Target, an HTH marR-type domain-containing protein from Thiotrichaceae (possibly one domain of it): MPTKPNRKPEIGISSIEADIFKQANQYSDETLAEINQLLMIWGMTALQHSALRVIYVHDKEDVGLPSGEIGKHLITRVPDVTRLLDRMAEKKWLIRERDKNNRRVVRTRLTKIGIELVESTHSSLVKLEQDRLAHMTDREKAELKRLLELAVNHQAD

Starting minibinder: SLDEAFKEFLEILKEIAENGIKLSEDLLEMANEFMKMLAEGQVTPEEAKEFIKEFVEEVKKQQ

Co-folded model of the target and the binder:
């Protein structure tokens, strides 16, 4: 008389959109794991490198970026950007200072050490990323890039 | 100078990565602690040069 809970069979059917999401996540997670493994040589995580690179690229005049701006450029949403940046400042990789014109703003800029870390790691990361997709043709990579940009830039409200 | 020693050490780490050399846990810990000491100025330039030499020798021994 009592039966096992009845599961709805339609929940086991995966849409193409769900498959795309799962496959993109698998690629991202596996690549990030390899990046973290590589960056252990420098005592650095992928998230720390990403923060250094954001500042390296966007703080061209060496005036420092506000924490909110750094957070906006990080692809991985970081619940506590301040804690991340403070830990990196303890390592002397960056300097955090209050803005002289607006004391509510904290600006973060790279030290010479932080700059050298970005420059030292760059070629190894590029090679890792290239090797990850080495089985794809240049045409396949260009099309994947185009399609991912299209998906990422969707304005869904 | 300590700045020059740090830059030299980063070049060695870059070469290790580019050559696909796998560092043991003890070498990773040695490298990370040394980078911390360089960044904090807790070693003299002479000590830093000796640490770099010892590190390279130990990496070669473990290959």
């Amino acid at each position: 008389m009592p039966t096992k809970p009845n599961r709805k069979p339609e929940i086991g059917i995966s849409s193409i959109e769900a498959d795309i999401f799962k496959q993109a996540n698998q690629y991202s997670d596996e690549t990030l794991a390899e990046i973290n493994q590589l960056l252990m040589i420098w005592g650095m995580t992928a998230l720390q490198h990403s923060a250094l690179r954001v500042i390296y690229v966007h703080d061209k005049e060496d005036v420092g970026l506000p924490s909110g701006e750094i957070g906006k450029h990080l692809i991985t949403r970081v619940p506590d950007v301040t804690r991340l940046l403070d830990r990196m400042a303890e390592k002397k990789w960056l300097i955090r200072e209050r803005d002289k014109n607006n004391r509510r703003v904290v600006r973060t800029r790279l030290t010479k050490i932080g700059i050298e870390l970005v420059e030292s790691t760059h070629s190894s990361l590029v090679k890792l990323e290239q090797d990850r997709l080495a089985h794809m043709t240049d045409r396949e990579k260009a099309e994947l890039k185009r399609l991912l940009e299209l998906a990422v830039n969707h304005q869904a409200d | 100078s300590l700045d020059e020693a740090f830059k030299e050490f980063l070049e060695i780490l870059k070469e290790i990565a580019e050559n696909g050399i796998k560092l043991s846990e003890d070498l990773l810990e040695m490298a990370n602690e040394f980078m911390k000491m360089l960044a904090e100025g807790q070693v003299t330039p002479e000590e830093a040069k000796e640490f770099i030499k010892e590190f390279v020798e130990e990496v070669k021994k473990q290959q």

All structures and outcomes here were computed by structure prediction, and none was confirmed experimentally.

## Mutant 1

The binder substitutions p.Leu10Ile, p.Met35Thr and p.Glu40Asp gave a large predicted loss against the starting design. Leu10, in helix 1, had packed against target Glu116 and Ser120, with a backbone hydrogen bond to the latter; isoleucine only grazed them. In helix 2, Thr35 lost methionine's light contact with target Trp42 and Leu117, while Asp40 remained peripheral. Both β-branched replacements may have lacked the reach needed.

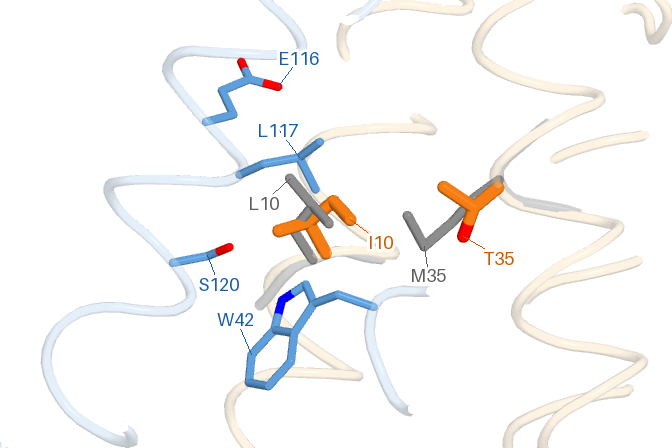
p.Leu10Ile and p.Met35Thr near target Trp42, Glu116, Leu117 and Ser120, with old side chains gray, new ones orange and target residues blue. Throughout, dashed lines are the polar contacts of just the one model drawn; the description keeps to bonds found in a majority of the models.

## Mutant 2

Together, p.Leu13Trp, p.Ala17Leu and p.Asn32Phe were predicted to weaken binding greatly. The mutant could not be placed reliably. Leu13 had rested against target Ile41 and Trp42, Ala17 against Trp42, and Asn32 had hydrogen-bonded to the backbone of target Gly43. Three larger side chains probably crowded this patch.

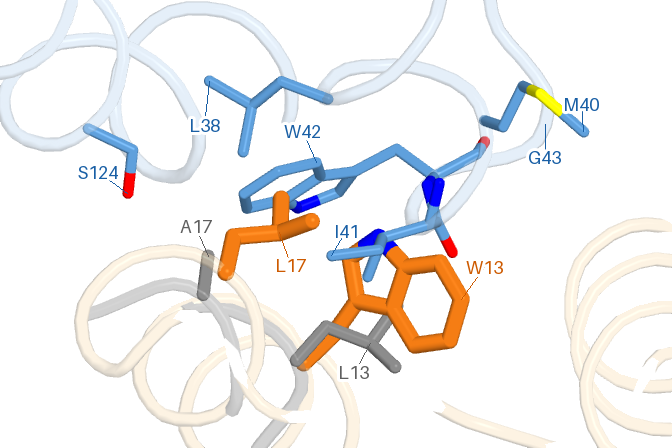
p.Ala17Leu and p.Leu13Trp, overlaid on the earlier pose, near target Ile41, Trp42 and Gly43.

## Mutant 3

With p.Phe6Tyr, p.Leu10Ile and p.Leu28Lys, the binder was far inferior by the score. Its position was uncertain. The substitutions added a hydroxyl where Phe6 had met target Ile113 and a charge where Leu28 had met target Met40 and Ile41, both plausibly costly against nonpolar surfaces. The starting design remained the running best.

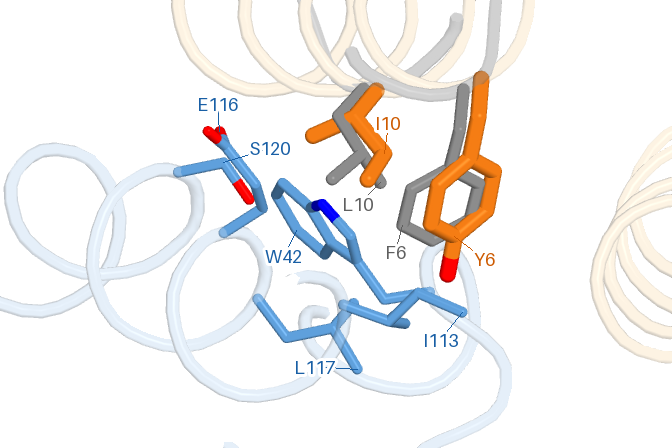
p.Leu10Ile and p.Phe6Tyr near target Ile113, Glu116 and Ser120.

## Mutant 4

Combining p.Glu18Asp, p.Asn32Gln and p.Gln42Thr produced a predicted gain, and all three were carried forward. The shorter acid at position 18 hydrogen-bonded to target Ser124 instead of Ser123. Gln32 lay against target Gly43 in place of asparagine's hydrogen bond, and binder loop residue 42 stayed off the interface. Leu10 lost its backbone hydrogen bond, so the contacts did not readily explain the gain.

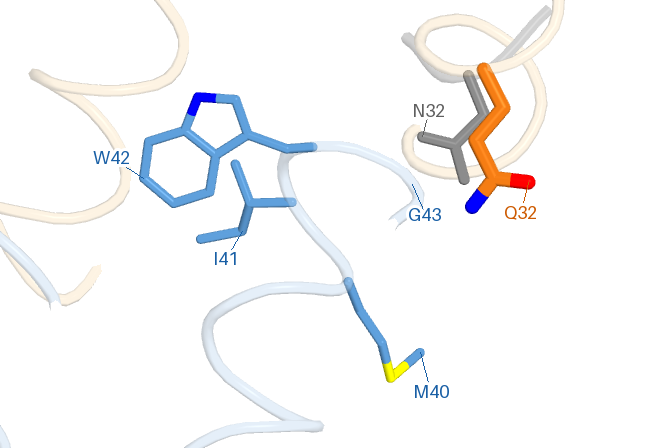
p.Asn32Gln beside target Met40, Ile41, Trp42 and Gly43.

## Mutant 5

The set p.Asp18Glu, p.Leu28Phe and p.Glu40Arg was expected to reduce affinity sharply. Glu18 switched back from target Ser124 to Ser123, Phe28 met target Met40 as leucine had, and Arg40 only brushed target Glu90 and Lys92. Such small contact changes left the size of the loss unexplained.

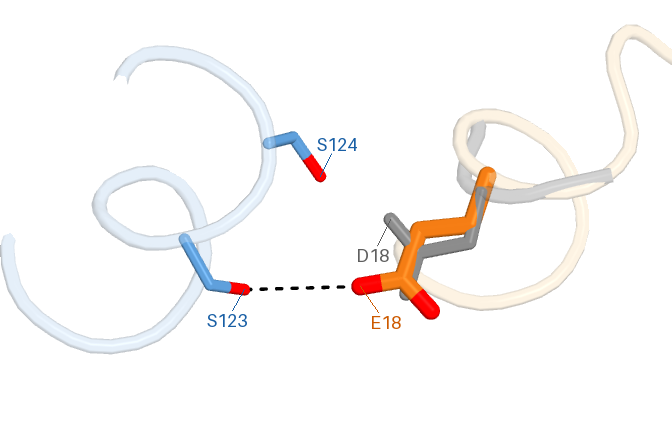
p.Asp18Glu beside target Ser123 and Ser124.

## Mutant 6

A mutant carrying p.Ile21Arg, p.Lys22Ile and p.Ala39Val underperformed badly in silico. The binder sat differently: residue 39 left target Lys92 for Ser123, Ser124 and Lys127, and loop residues 21 and 22 lost their faint contacts with target Ile41 and Gln37. No single substitution could be blamed.

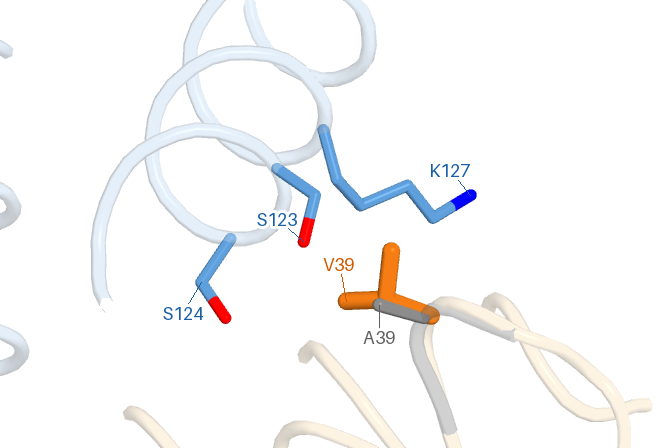
p.Ala39Val near target Ser123, Ser124 and Lys127, with the earlier binder overlaid on the mutant's pose.

## Mutant 7

Introducing p.Lys7Leu, p.Leu23Val and p.Glu40Arg led to a large predicted loss. Leu7 still touched target Glu116 but offered it no complementary charge, and Arg40 settled against the like-charged target Lys92. Val23 lost a marginal contact with target Ile41, and Leu28 came off target Met40. Poorer electrostatics and looser packing may both have contributed.

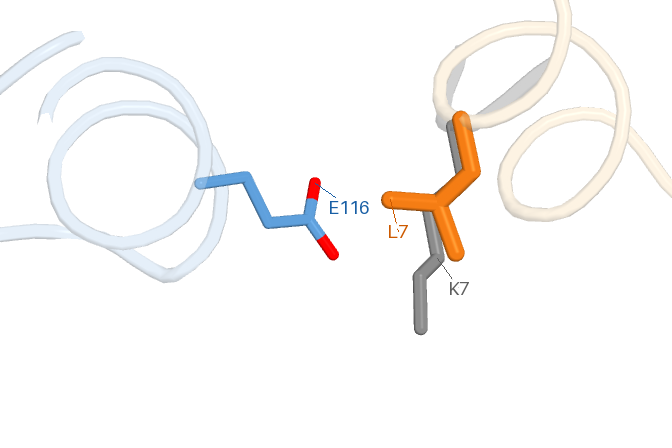
p.Lys7Leu beside target Glu116.

## Mutant 8

After p.Lys7Arg, p.Glu29Arg and p.Met30Gln, predicted binding was essentially unchanged, so the running best stayed. Arg7 formed a salt bridge with target Glu116, perhaps offset by its closeness to target Lys112. Positions 29 and 30 made no lasting target contact, although Gln32 gained a hydrogen bond to the backbone of target Met40.

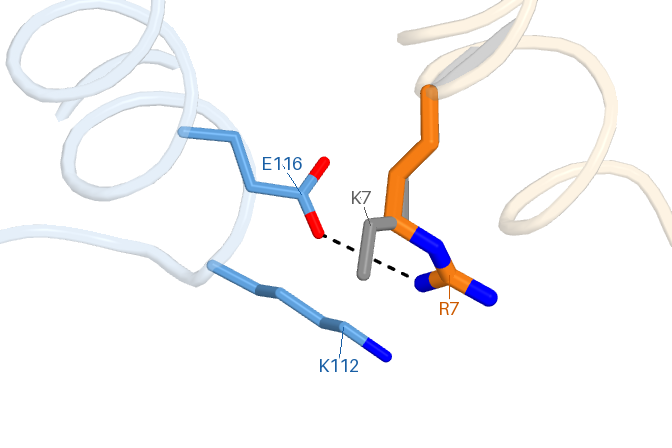
p.Lys7Arg near target Lys112 and Glu116.

## Mutant 9

The combination of p.Leu13Val, p.Asp18Glu and p.Ile21Val was inferior by the score. Val13 still reached target Ile41 and Trp42, though presumably filling less space. Glu18 again traded target Ser124 for Ser123, and Val21 slipped off Ile41. New contacts from Leu28 to target Ile41 and from Gln32 to the target Met40 backbone did not compensate.

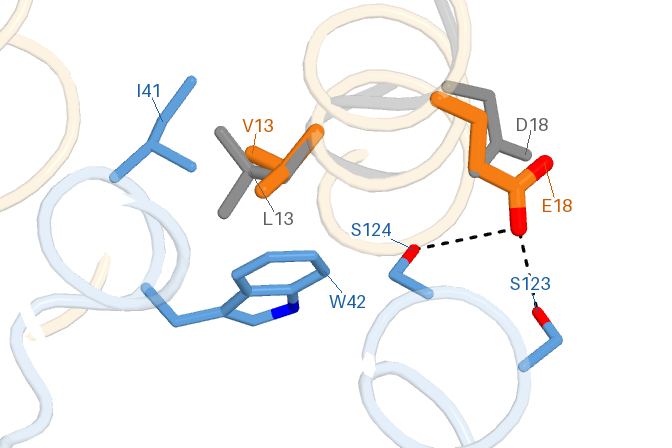
p.Leu13Val and p.Asp18Glu near target Ile41, Trp42, Ser123 and Ser124.

## Mutant 10

Next, p.Lys7Arg, p.Leu28Lys and p.Thr44Ser were predicted to weaken binding. In an altered pose, Arg7 paired with target Glu34 and Asp131, away from Glu116. Lys28 gave up leucine's packing against target Met40, and loop residue 44 stayed clear of the target. Since mutant 8 had tolerated Arg7, the charge at position 28 was the likelier cause.

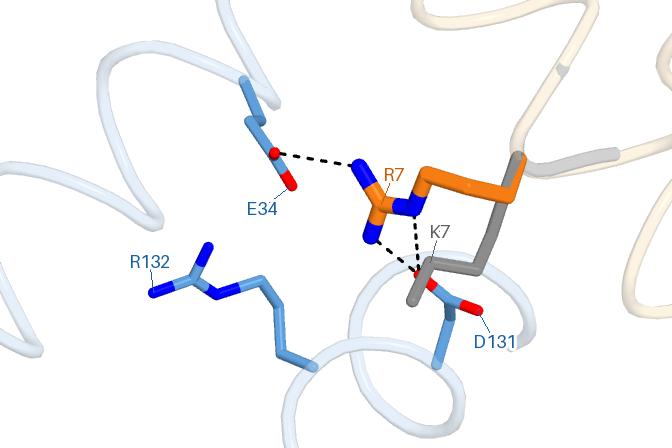
p.Lys7Arg near target Glu34, Asp131 and Arg132, with the earlier binder overlaid on the mutant's pose.

## Mutant 11

With p.Lys7Arg, p.Ala39Ile and p.Pro45Val, the binder outperformed the running best in silico and replaced it. Ile39 kept alanine's contact with target Lys92 and also reached Ile113, extending the nonpolar packing. Arg7 again bridged to target Glu116, while position 45, in helix 3, remained off the interface. Arg7 had brought no net gain in mutant 8, which suggested, without proving, that Ile39 mattered most.

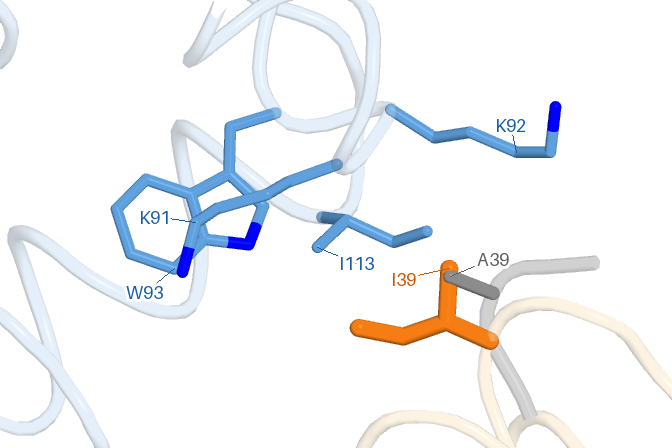
p.Ala39Ile among target Lys91, Lys92, Trp93 and Ile113.

## Mutant 12

A large predicted loss followed p.Phe6Trp, p.Leu13Phe and p.Glu40Gln. The binder shifted, taking residue 6 from target Ile113 and Glu116 to Ser124, Lys127 and a hydrogen bond with Asp131. Phe13 kept target Ile41 but lost Trp42, and Gln40 no longer brushed target Lys92. The larger rings may not have fitted the original arrangement.

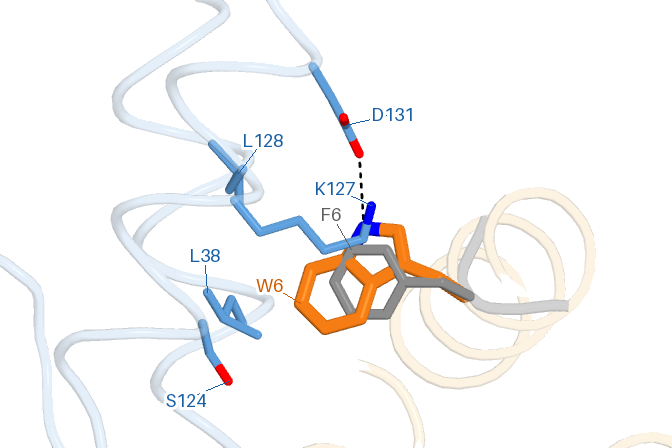
p.Phe6Trp near target Ser124, Lys127 and Asp131, with the earlier binder overlaid on the mutant's pose.

## Mutant 13

The trio p.Leu10His, p.Asp18Glu and p.Gln32Leu was expected to reduce affinity substantially. No dependable pose emerged. A polar ring replaced the leucine lying against target Glu116 and Ser120, the acid bonded to target Ser124 grew longer, and the amide beside target Gly43 disappeared. Any of these could have contributed.

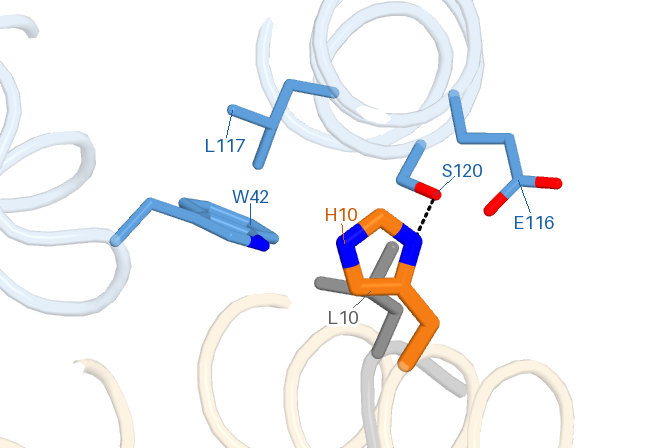
p.Leu10His near target Trp42, Glu116, Leu117 and Ser120.

## Mutant 14

Taken together, p.Leu13Asp, p.Leu28Val and p.Gln32Lys left the binder far inferior by the score. Its placement was again unresolved. Burying a carboxylate against target Ile41 and Trp42 would probably be costly. Val28 also offered less reach toward target Met40, and Lys32 brought a charge to the site by target Gly43.

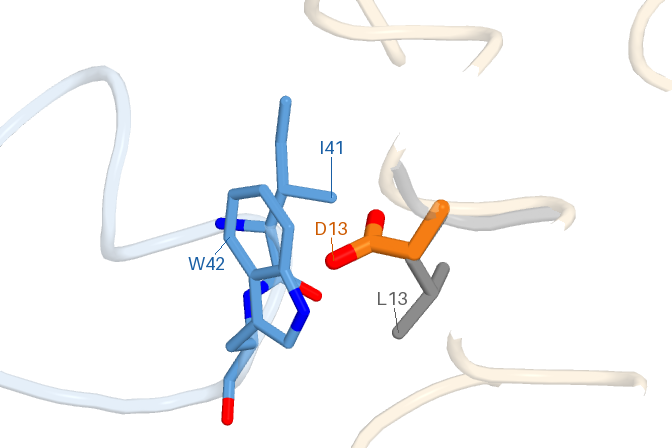
p.Leu13Asp, overlaid on the earlier pose, beside target Ile41 and Trp42.

## Mutant 15

The substitutions p.Gln32Arg, p.Met35Leu and p.Ile39Ala were predicted to weaken binding markedly. In a changed pose, Arg32 left target Gly43 for Ile41 and Trp42, and Leu35 added target Leu38 to methionine's Trp42 contact. Residue 39 abandoned target Lys92 and Ile113 for Ser123 and Lys127. Ala39 had supported the original pose earlier, so it seemed unlikely to explain the shift alone.

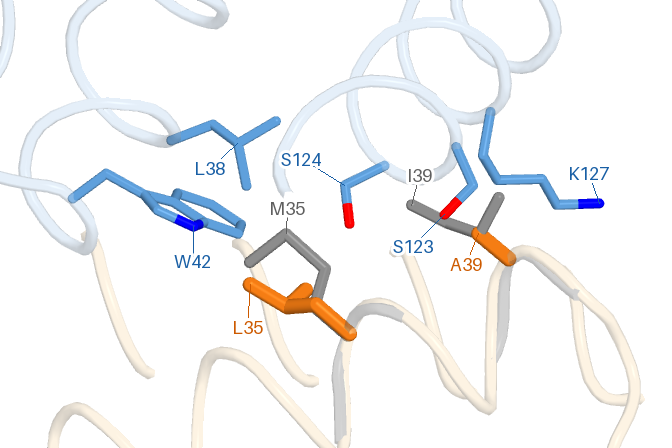
p.Ile39Ala and p.Met35Leu near target Leu38, Trp42, Ser123 and Lys127, with the earlier binder overlaid on the mutant's pose.

## Mutant 16

Adding p.Ile12Val, p.Ala17Gly and p.Leu23Val was expected to enhance affinity, and this became the running best. Gly17 only skimmed target Trp42, where alanine had packed, but its neighbors gained contacts: Ile16 with target Ile41, and hydrogen bonds from the Lys14 backbone to target Ser124 and from Asp18 to target Ser123. Removing the methyl group may have let helix 1 settle closer. Val23 now packed against target Ile41, unlike in mutant 7, and position 12 stayed off the interface.

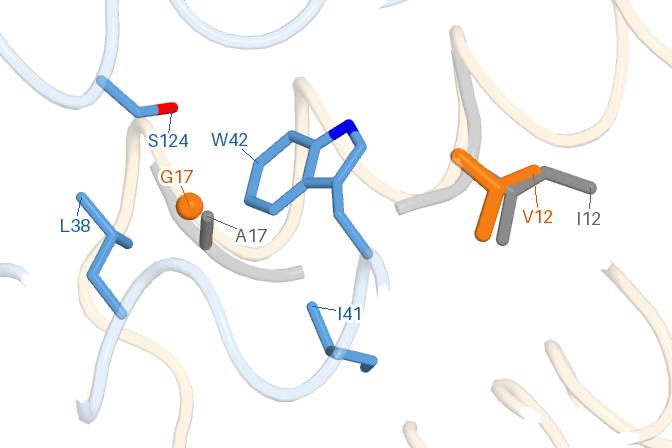
p.Ala17Gly and p.Ile12Val with target Leu38, Ile41, Trp42 and Ser124.

## Mutant 17

The mutant with p.Phe6Met, p.Leu28Phe and p.Met35Phe underperformed heavily in silico. Phe6 had covered target Ile113, Glu116 and Leu117, whereas methionine just grazed Glu116. Phe35 retained target Trp42, but Phe28 lost Ile41, and Ile16, Gln32 and Ile39 each lost packing. A salt bridge from Asp3 to target Lys112 and a hydrogen bond from Gln32 to the target Ile41 backbone apparently could not make up for this.

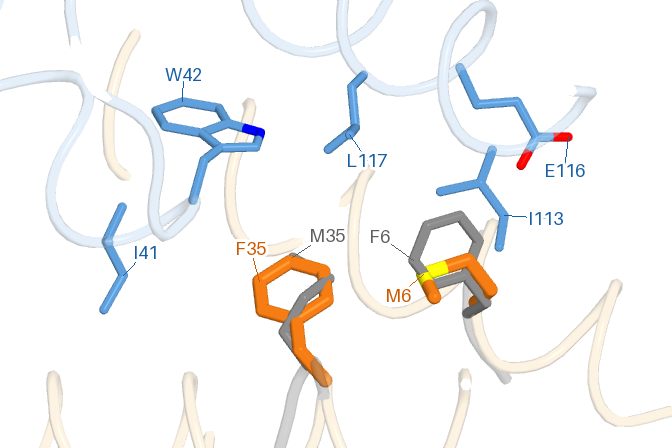
p.Phe6Met and p.Met35Phe near target Trp42, Ile113, Glu116 and Leu117.

## Final design and target preferences

Mutant 16, which also carried the substitutions of mutants 4 and 11, was the overall best, with a confidently modelled interface and a large predicted gain over the start.

Final sequence: SLDEAFREFLEVLKEIGDNGIKVSEDLLEMAQEFMKMLIEGTVTVEEAKEFIKEFVEEVKKQQ

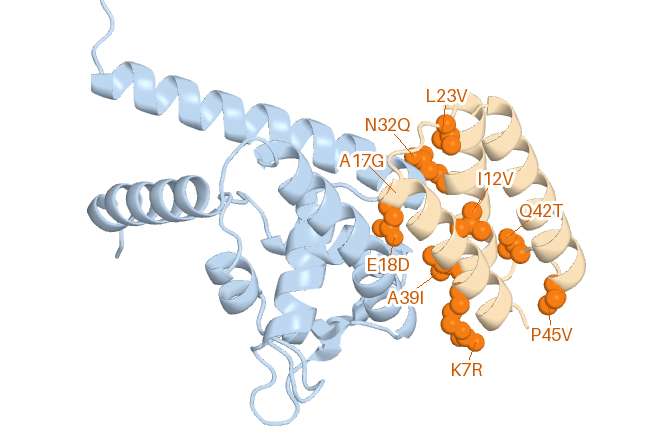
The final complex, with the target pale blue, the binder pale orange and side chains differing from the start as orange spheres.

Substitutions always came in threes, so preferences at single positions were inferred. The predictions favored well-fitted nonpolar side chains around target Met40, Ile41 and Trp42, supplied by binder Leu13, Ile16, Val23, Leu28, Ala31 and Met35, with very little bulk at position 17. Along target Ile113 to Ser120 they favored binder Phe6 and Leu10, with Ile39 spanning target Lys92 and Ile113. The preferred polar partners were Asp18 for target Ser123 and Ser124, Gln32 for the backbone around target Met40 and Gly43, and a positive residue at position 7 for target Glu116.

The predictions disfavored larger rings at binder positions 6, 13, 28 and 35, charges at 13 and 28, and glutamate in place of Asp18. Every mutant that replaced Phe6, Leu10, Leu13, Leu28 or Met35 fared worse, even with similar side chains, and new salt bridges did not rescue mutants that lost this packing.